# Mutating an antibody against a Bacteroidota nucleotidyl transferase domain

The target was a polymerase nucleotidyl transferase domain-containing protein from Bacteroidota, possibly a single domain of it: MIEKSIILGLILKIANSINPDKIFLIGSYASGNANNDSDIDLLVIKETKEPKYKRSIEIQRLLIGTKLPVDVVVYTNEEFEKEKNKNYSFVNVAIQDAQLMYERK

The starting binder was an antibody Fv: VH: QVQLVQSGAEVKKPGSSVKVSCKASGYTLTSRLMHWVRQAPGQGLEWIGYIRFDDGGAEYNQKFKDKATITADESTNTAYMELSSLRSEDTAVYYCARRYDSPLYWGQGTLVTVSS VL: DIQMTQSPSTLSASVGDRVTITCSASSSVLNVHWYQQKPGKAPKLLIYTTSHLASGVPARFSGSGSGTEFTLTISSLQPDDFATYYCHQDFLNLLTFGQGTKVEVK

Backbone model:
């Protein structure tokens, strides 16, 4: 399992570099059943005009040197709120155990 | 709207056990974690542990590993905490708490009094 | 494990006072949450994620901090604010609470 201090540093690095609206920890680390093979799964809320498939590139480039197994998805606030209410959507499922790690003032 | 409703107050003798329940309503069984927290009279809040509803996995504060057993019944959306070998210092209000949209939603608390 | 230490443990204040409560973590945390508790009641969320007001919480409450040092401020104490306050961290579902700060009538 990846140490808490490493996950904390990762969240701060993303928050300080890309200035998102929110970062949620999701998946097995958020639900309390992570193991040695688990990825760190992040849902980032950020206003952007980029298409979805490009949004995570900036964050992945930021994280290349860390060698951490991180999966990042990026949604706008509008997309997040719409998807949160759709049964069985990715967001609807992901937020059930999500932990809000960062929210811009 | 999420509601956490706990079982009623208990008065117990030293050496006995007690089982406190916490029923969640207002959403489906896909919500995973329920925490237990206690507060002895005039004291602060102490985390006991949590249970995952989906697989029954539990984690405990080391202080409570030999005192508390946390379980869940996914079919009734109810978590349970059993306290064994009760002593007078186990007298406290016991809260269940769950994260949904915000850090914690709390049950109303269950007073467990241990006296001879 | 991350220990949370509040200061002061007890604070005597009058209506209208500015009240500041501090919370120190034994190692860095991302966020601290603040709860208000009155006798016989469950804790009530005031501030989540360090600085965000929970729904229905008056604007006189504010939170700040980062790393290991966090504060809760009440800009002008009201009669309803005499209560005990707890800081709380919940990183990776491992919960710890400060020991509490009781704010009482001077």
């Amino acid at each position: 399992m990846i140490e808490k201090s490493i996950i904390l540093g990762l969240i701060l690095k993303i928050a300080n570099s890309i200035n998102p609206d929110k970062i949620f920890l999701i998946g097995s680390y958020a639900s309390g059943n992570a193991n040695n093979d688990s990825d760190i799964d992040l849902l980032v809320i950020k206003e952007t005009k980029e298409p979805k498939y490009k949004r995570s590139i900036e964050i992945q480039r930021l994280l290349i040197g860390t060698k951490l197994p991180v999966d990042v998805v990026v949604y706008t606030n509008e997309e997040f709120e719409k998807e949160k209410n759709k049964n069985y959507s990715f967001v609807n499922v992901a937020i059930q155990d999500a932990q809000l790690m960062y929210e811009r003032k | 709207q999420v509601q956490l409703v706990q079982s009623g107050a208990e008065v117990k003798k030293p050496g006995s056990s007690v089982k406190v329940s916490c029923k969640a309503s207002g959403y489906t069984l896909t919500s995973r974690l329920m925490h237990w927290v206690r507060q002895a009279p005039g004291q602060g809040l102490e985390w006991i542990g949590y249970i995952r509803f989906d697989d029954g996995g539990a984690e405990y504060n080391q202080k409570f590993k030999d005192k508390a057993t946390i379980t869940a019944d996914e079919s009734t959306n109810t978590a349970y905490m059993e306290l064994s070998s009760l002593r007078s210092e186990d007298t406290a209000v016991y809260y269940c708490a769950r994260r949904y949209d915000s850090p914690l939603y709390w049950g109303q608390g269950t007073l467990v009094t241990v006296s001879s | 494990d991350i220990q949370m230490t509040q200061s002061p443990s007890t604070l005597s204040a009058s209506v209208g006072d500015r009240v500041t409560i501090t919370c120190s973590a034994s190692s860095s945390v991302l966020n601290v949450h603040w709860y208000q508790q009155k006798p016989g009641k469950a804790p009530k969320l005031l501030i989540y994620t360090t600085s965000h007001l929970a729904s229905g919480v008056p604007a006189r409450f504010s939170g700040s901090g980062s790393g290991t040092e966090f504060t809760l401020t009440i800009s002008s104490l009201q009669p309803d604010d005499f209560a005990t306050y707890y800081c709380h961290q919940d990183f990776l579902n491992l919960l710890t609470f400060g020991q509490g700060t009781k704010v009482e009538v001077k």

Numbering ran sequentially along each chain. Every structure and binding effect described here was inferred by computation, and none was observed experimentally.

The site had three parts. Target L8, I11, L12 and M101 formed a hydrophobic patch, with K4 and I7 alongside. The target strand from Q99 to E103 offered backbone hydrogen bonds. The light chain covered both, while the heavy chain met a more polar surface around target S31 to N33 and Q96 to A98. Each candidate was made from the best design so far, the parent sequence.

## Candidate 1

We begin with light-chain L30R+Y48G+F91L+L94I. L30 had covered the hydrophobic patch, Y48 rested on target L100, F91 met target K4, I7, L8 and M101, and L94 grazed target K4.

Predicted affinity decreased sharply, and no reliable complex emerged. Placing a charge on the hydrophobic patch was one plausible cause, and removing the tyrosine ring another.

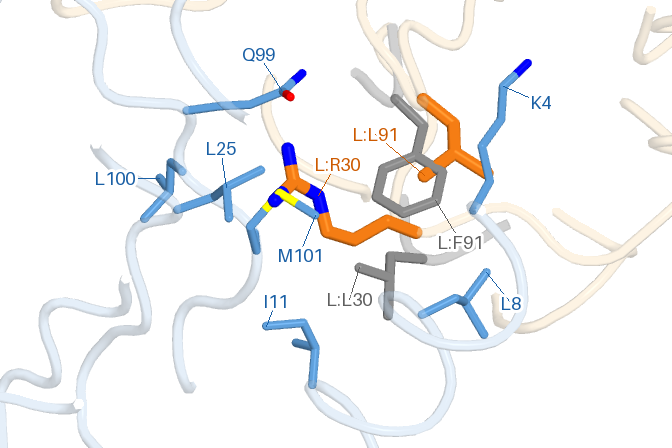
Light-chain L30R+F91L laid onto the parent's pose near target K4, L8, I11 and M101, with old side chains gray, new ones orange and target residues blue. Dashes in these pictures mark polar contacts in a single prediction; the discussion ignores those that don't recur across predictions.

## Candidate 2

Next came heavy-chain R32N + light-chain T49I. The arginine had formed a salt bridge with target D97, while the threonine only brushed target L100 and E103.

The pair was predicted to improve binding and became the parent sequence. N32 lost the salt bridge but kept the backbone hydrogen bond to D97. I49 settled against L100, and light-chain Y48 gained a hydrogen bond to E103. Better hydrophobic packing may have outweighed the lost charge pair, though neither mutation was tested alone.

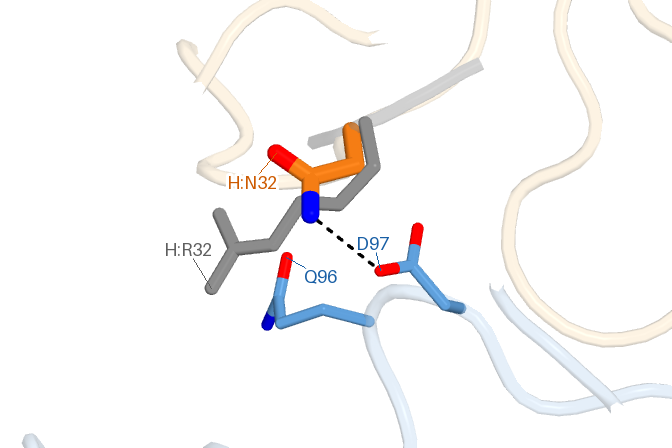
Heavy-chain R32N beside target Q96 and D97.

## Candidate 3

In heavy-chain L33K + light-chain D90H, the leucine had skimmed target A30, S31 and D97, and the aspartate had hydrogen-bonded to target Q99.

Predicted binding was far weaker, with no dependable pose. A new charge or a bulky ring may have fitted poorly here.

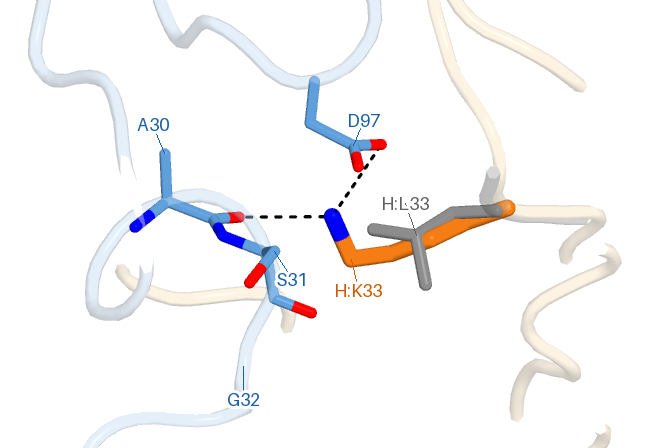
Heavy-chain L33K near target A30, S31, G32 and D97.

## Candidate 4

This candidate combined heavy-chain R99I + light-chain H52E+D90Q+L92E. All the original residues had made hydrogen bonds: R99 to the backbone of target D97 and A98, H52 to that of target E103, and D90 and L92 to target Q99.

The combination was predicted to be severely damaging, and the antibody could not be placed with confidence. Isoleucine cannot donate arginine's side-chain hydrogen bonds, and a glutamate beside E103 probably added repulsion.

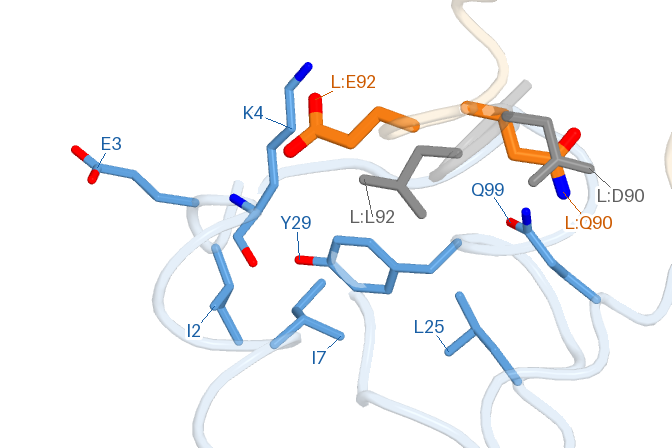
Light-chain D90Q+L92E overlaid on the parent's pose near target K4, I7, Y29 and Q99.

## Candidate 5

Now consider heavy-chain R52S+Y100S + light-chain S28R+I49M. R52 had hydrogen-bonded to target G32 and N33, and I49 had leaned on target L100. Y100 lay loosely near target I95, Q96 and A98, and S28 near target L8.

Predicted affinity fell steeply, leaving no credible pose. Serine was probably too short to replace R52, although the other mutations could have contributed.

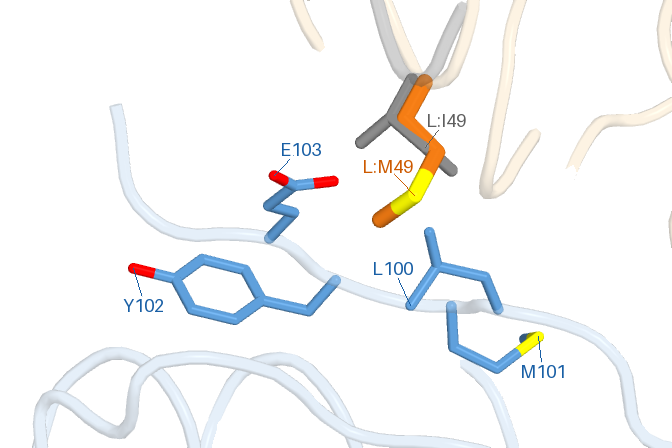
Light-chain I49M placed on the parent's pose beside target L100 to E103.

## Candidate 6

Heavy-chain Y50E + light-chain F91Y changed two aromatic residues. Y50 had just reached target G32, whereas F91 nestled among target K4, I7, L8 and M101.

The mutations were predicted to impair binding greatly, and the complex became uncertain. The added hydroxyl may have been costly among nonpolar neighbors, as may the exchange of a ring for a charge.

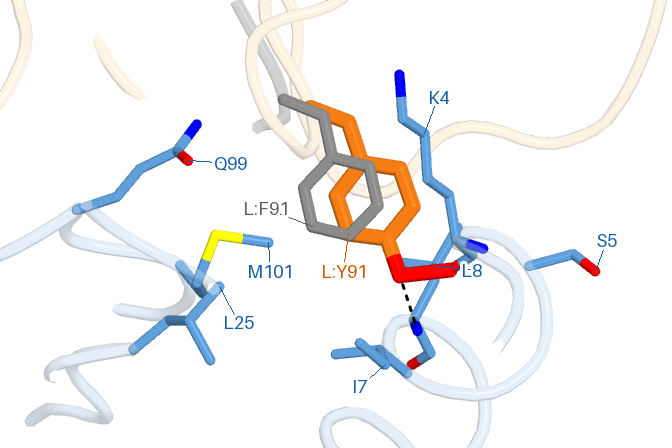
Light-chain F91Y among target K4, I7, L8 and M101.

## Candidate 7

With heavy-chain S102V + light-chain D90S, the contacts involved were the serine's faint one with target L100 and the aspartate's hydrogen bonds to target Q99.

Binding was predicted to be much weaker, and no trustworthy pose remained. The aspartate may have helped shape its loop as well as engaging Q99.

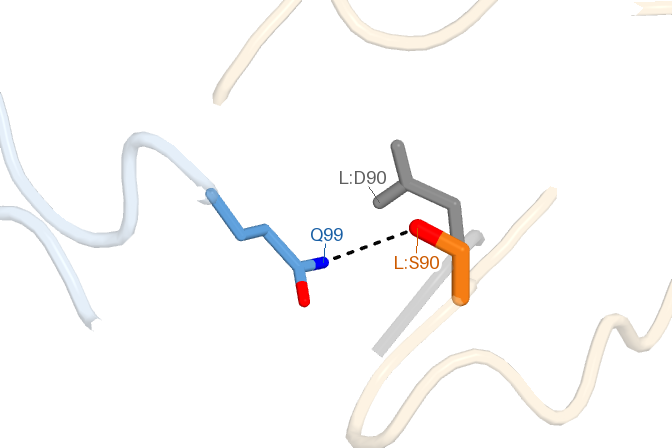
Light-chain D90S beside target Q99.

## Candidate 8

Light-chain S51D+N93D introduced two acids. S51 had glanced off target K105, and N93 had hydrogen-bonded to the backbone of target A30.

A large decrease in predicted affinity followed, without a convincing complex. If asparagine was donating to a backbone carbonyl, aspartate could not have done the same, despite its similar shape.

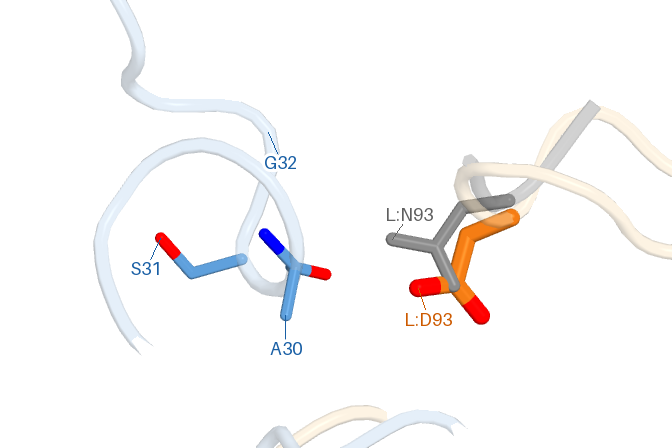
Light-chain N93D near target A30, S31 and G32.

## Candidate 9

Then came heavy-chain N32K+D101Y + light-chain I49T+L94Q. N32 had bonded through its backbone to target D97, and I49 had pressed on target L100. D101 had marginal contact with target F24, K84 and I95, as did L94 with target K4.

Predicted binding was weaker. Yet Y101 hydrogen-bonded to target K22 and lay against target F24, F80 and I95, Q94 bonded to K4, and K32 and T49 kept the earlier partners. These contacts did not explain the decline.

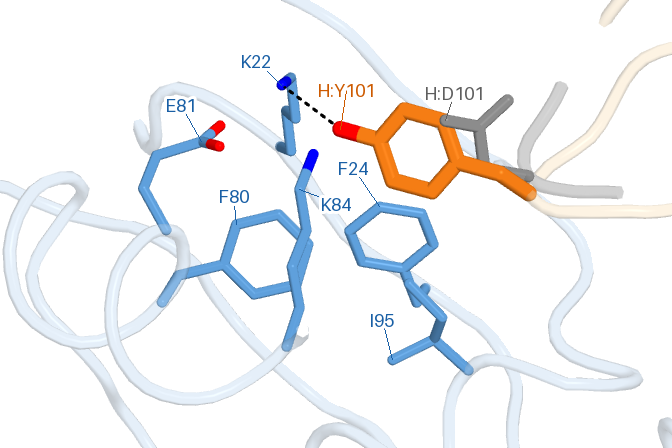
Heavy-chain D101Y among target K22, F24, F80 and I95.

## Candidate 10

Light-chain L30K+D90V replaced the leucine covering target L8, I11, L12 and M101, and the aspartate bonded to target Q99.

This was predicted to be highly damaging, with no reliable pose. As in candidate 1, a positive charge on the hydrophobic patch was a likely liability, but the loss of D90 could also have mattered.

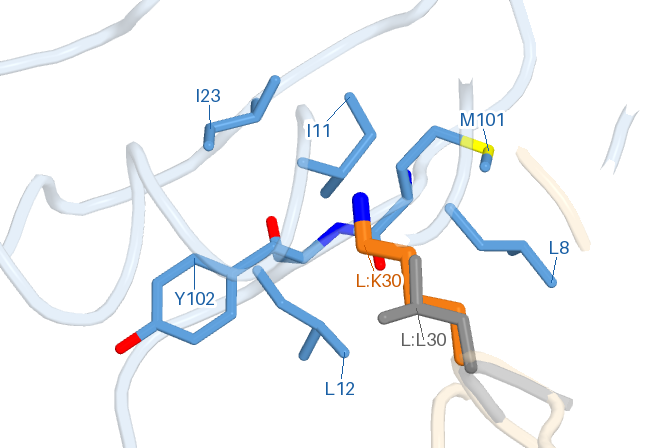
Light-chain L30K superimposed on the parent's pose near target L8, I11, L12 and M101.

## Candidate 11

In light-chain N31R+S51T, the asparagine had hydrogen-bonded to the backbone of target M101, and the serine had scarcely met target K105.

Predicted affinity dropped sharply, and the binding geometry was unresolved. Arginine was perhaps too long for a position so close to the target strand.

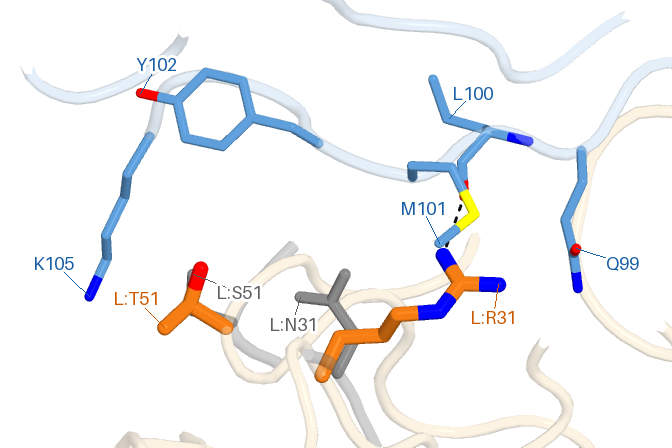
Light-chain N31R+S51T near target Q99 to Y102 and K105.

## Candidate 12

Heavy-chain N32V+Y50D+Y100F+D101S followed. Apart from N32's backbone bond to target D97, these residues had only slight contacts, including Y50 with target G32, Y100 with target Q96 and D101 with target K84.

The set was predicted to impair binding severely. V32 kept the backbone bond, D50 had no lasting contact, and F100 and S101 stayed marginal. Such small changes in contact left the size of the loss unexplained.

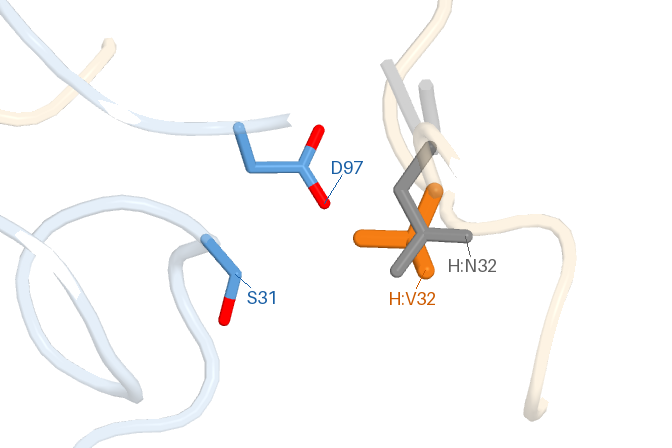
Heavy-chain N32V near target S31 and D97.

## Candidate 13

Heavy-chain S31G+D101E altered two loosely engaged residues. S31 had brushed target Q96 and D97, and D101 had grazed target F24, K84 and I95.

Predicted affinity increased, and both mutations were carried forward. G31 remained peripheral, while E101 formed a salt bridge with K84, plausibly thanks to its longer reach. Heavy-chain N32 and light-chain N93 gained bonds to the backbone of target S31 and Y29, respectively. Meanwhile, light-chain D90 and L92 gave up some hydrogen bonding to target Q99, and light-chain F91 left target M101, so the benefit may have reflected a wider rearrangement.

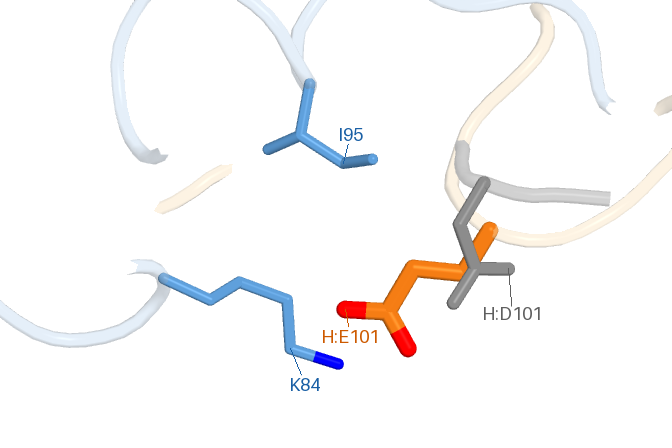
Heavy-chain D101E beside target K84 and I95.

## Candidate 14

Next was heavy-chain E101G + light-chain I49T. The glutamate had paired with target K84, and the isoleucine had rested against target L100 and M101.

Predicted binding became far weaker. The salt bridge vanished, and T49 retained only L100. Hydrogen bonds also disappeared between heavy-chain R99 and target A30 and D97, and between light-chain Y48 and target E103. The smaller side chains may have left their neighbors less well supported.

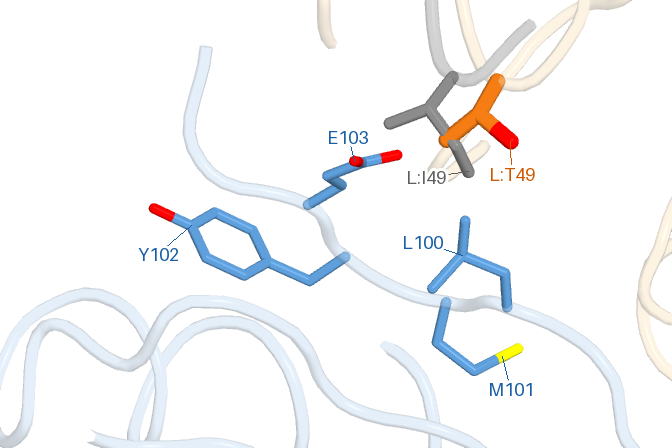
Light-chain I49T beside target L100 to E103.

## Candidate 15

Here the mutations were heavy-chain L29F + light-chain V29I+L92I+L94Q. L29 had skimmed target Q96, and V29 target K4 and L8. L92 sat against target I7, while L94 had no consistent partner.

The combination was predicted to be advantageous and became the parent sequence. F29 now lay against Q96. I92 fitted among target K4, I7, L8 and L25, and both it and light-chain F91 made backbone hydrogen bonds to K4. I29 and Q94 had little or no contact. Closer packing by F29 and I92 was a reasonable explanation, though neither was isolated.

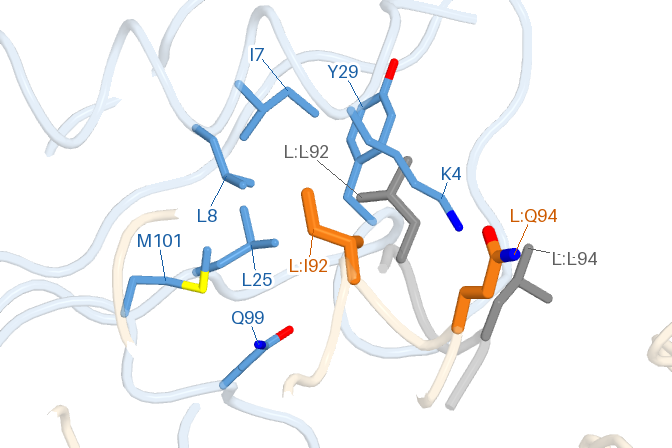
Light-chain L92I+L94Q near target K4, I7, L8 and L25.

## Candidate 16

Heavy-chain R52S+D54Y+D55N+R99Y replaced four charged residues. R52 had hydrogen-bonded to the backbone of target G32, and R99 to that of target A30, D97 and A98. D54 had bonded to target N33, which D55 only grazed.

Predicted affinity decreased greatly, and no clear pose was found. Losing both arginines probably dismantled the network holding the target backbone, consistent with candidates 4 and 5.

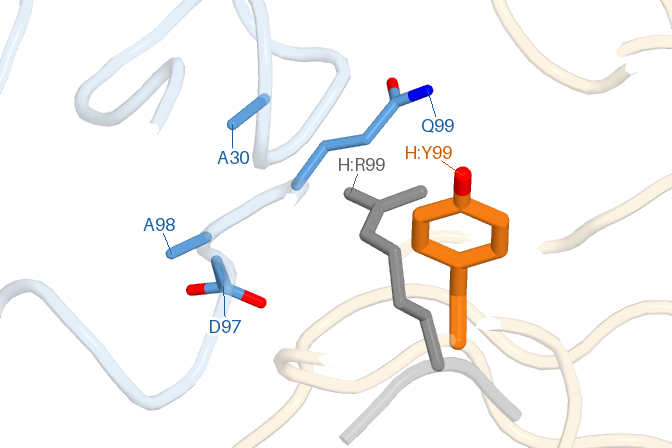
Heavy-chain R99Y laid over the parent's pose near target A30, D97, A98 and Q99.

## Candidate 17

In heavy-chain D54W+E101M, the aspartate had hydrogen-bonded to target N33, while the glutamate no longer held a steady target contact in this parent.

The pair was predicted to be tolerated, with essentially no change, and the parent sequence was kept. W54 rested on target S31, and M101 on target F80 and I95. New packing may have roughly offset the lost hydrogen bond.

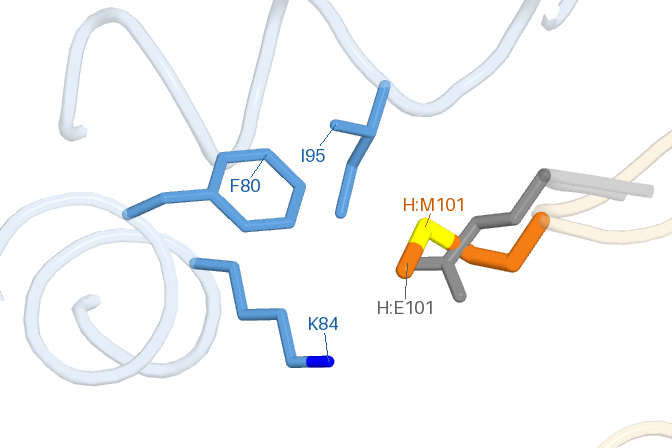
Heavy-chain E101M near target F80, K84 and I95.

## What this target wants from a binder

The best design was candidate 15, with predicted binding far stronger than at the start and a confidently modelled interface. It carried heavy-chain L29F+S31G+R32N+D101E + light-chain V29I+T49I+L92I+L94Q.

Its sequence was: VH: QVQLVQSGAEVKKPGSSVKVSCKASGYTFTGNLMHWVRQAPGQGLEWIGYIRFDDGGAEYNQKFKDKATITADESTNTAYMELSSLRSEDTAVYYCARRYESPLYWGQGTLVTVSS VL: DIQMTQSPSTLSASVGDRVTITCSASSSILNVHWYQQKPGKAPKLLIYITSHLASGVPARFSGSGSGTEFTLTISSLQPDDFATYYCHQDFINQLTFGQGTKVEVK

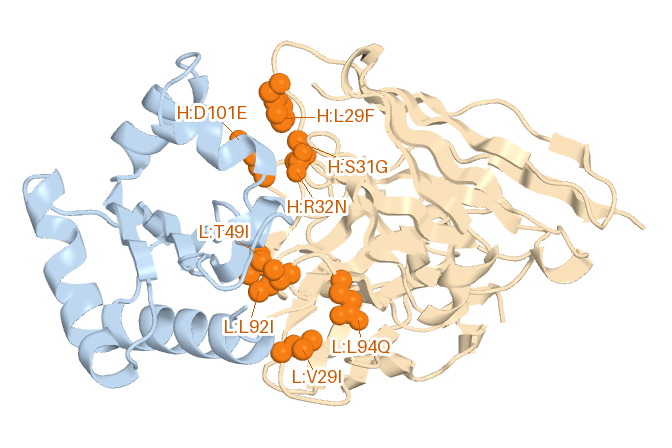
The whole final complex, with the target pale blue, the binder pale orange and side chains that differ from the start as orange spheres.

On the light chain, the predictions favored nonpolar side chains: L30 on the hydrophobic patch, F91 and I92 against the target helix around K4 and L8, and I49 beside aromatic Y48 over target L100. Heavy-chain F29 added packing on target Q96.

They also favored polar side chains able to reach the target backbone, namely heavy-chain N32, R52 and R99 and light-chain N31, H52 and N93, with light-chain D90 retained beside target Q99. Heavy-chain positions 54 and 101 allowed some variation, and the salt bridge to target K84 did not persist.

The predictions argued against charge on the hydrophobic patch, an acid at heavy-chain position 50, and replacing heavy-chain R52 or R99 or light-chain I49 or D90. Because mutations always came in groups, each of these preferences remained an inference.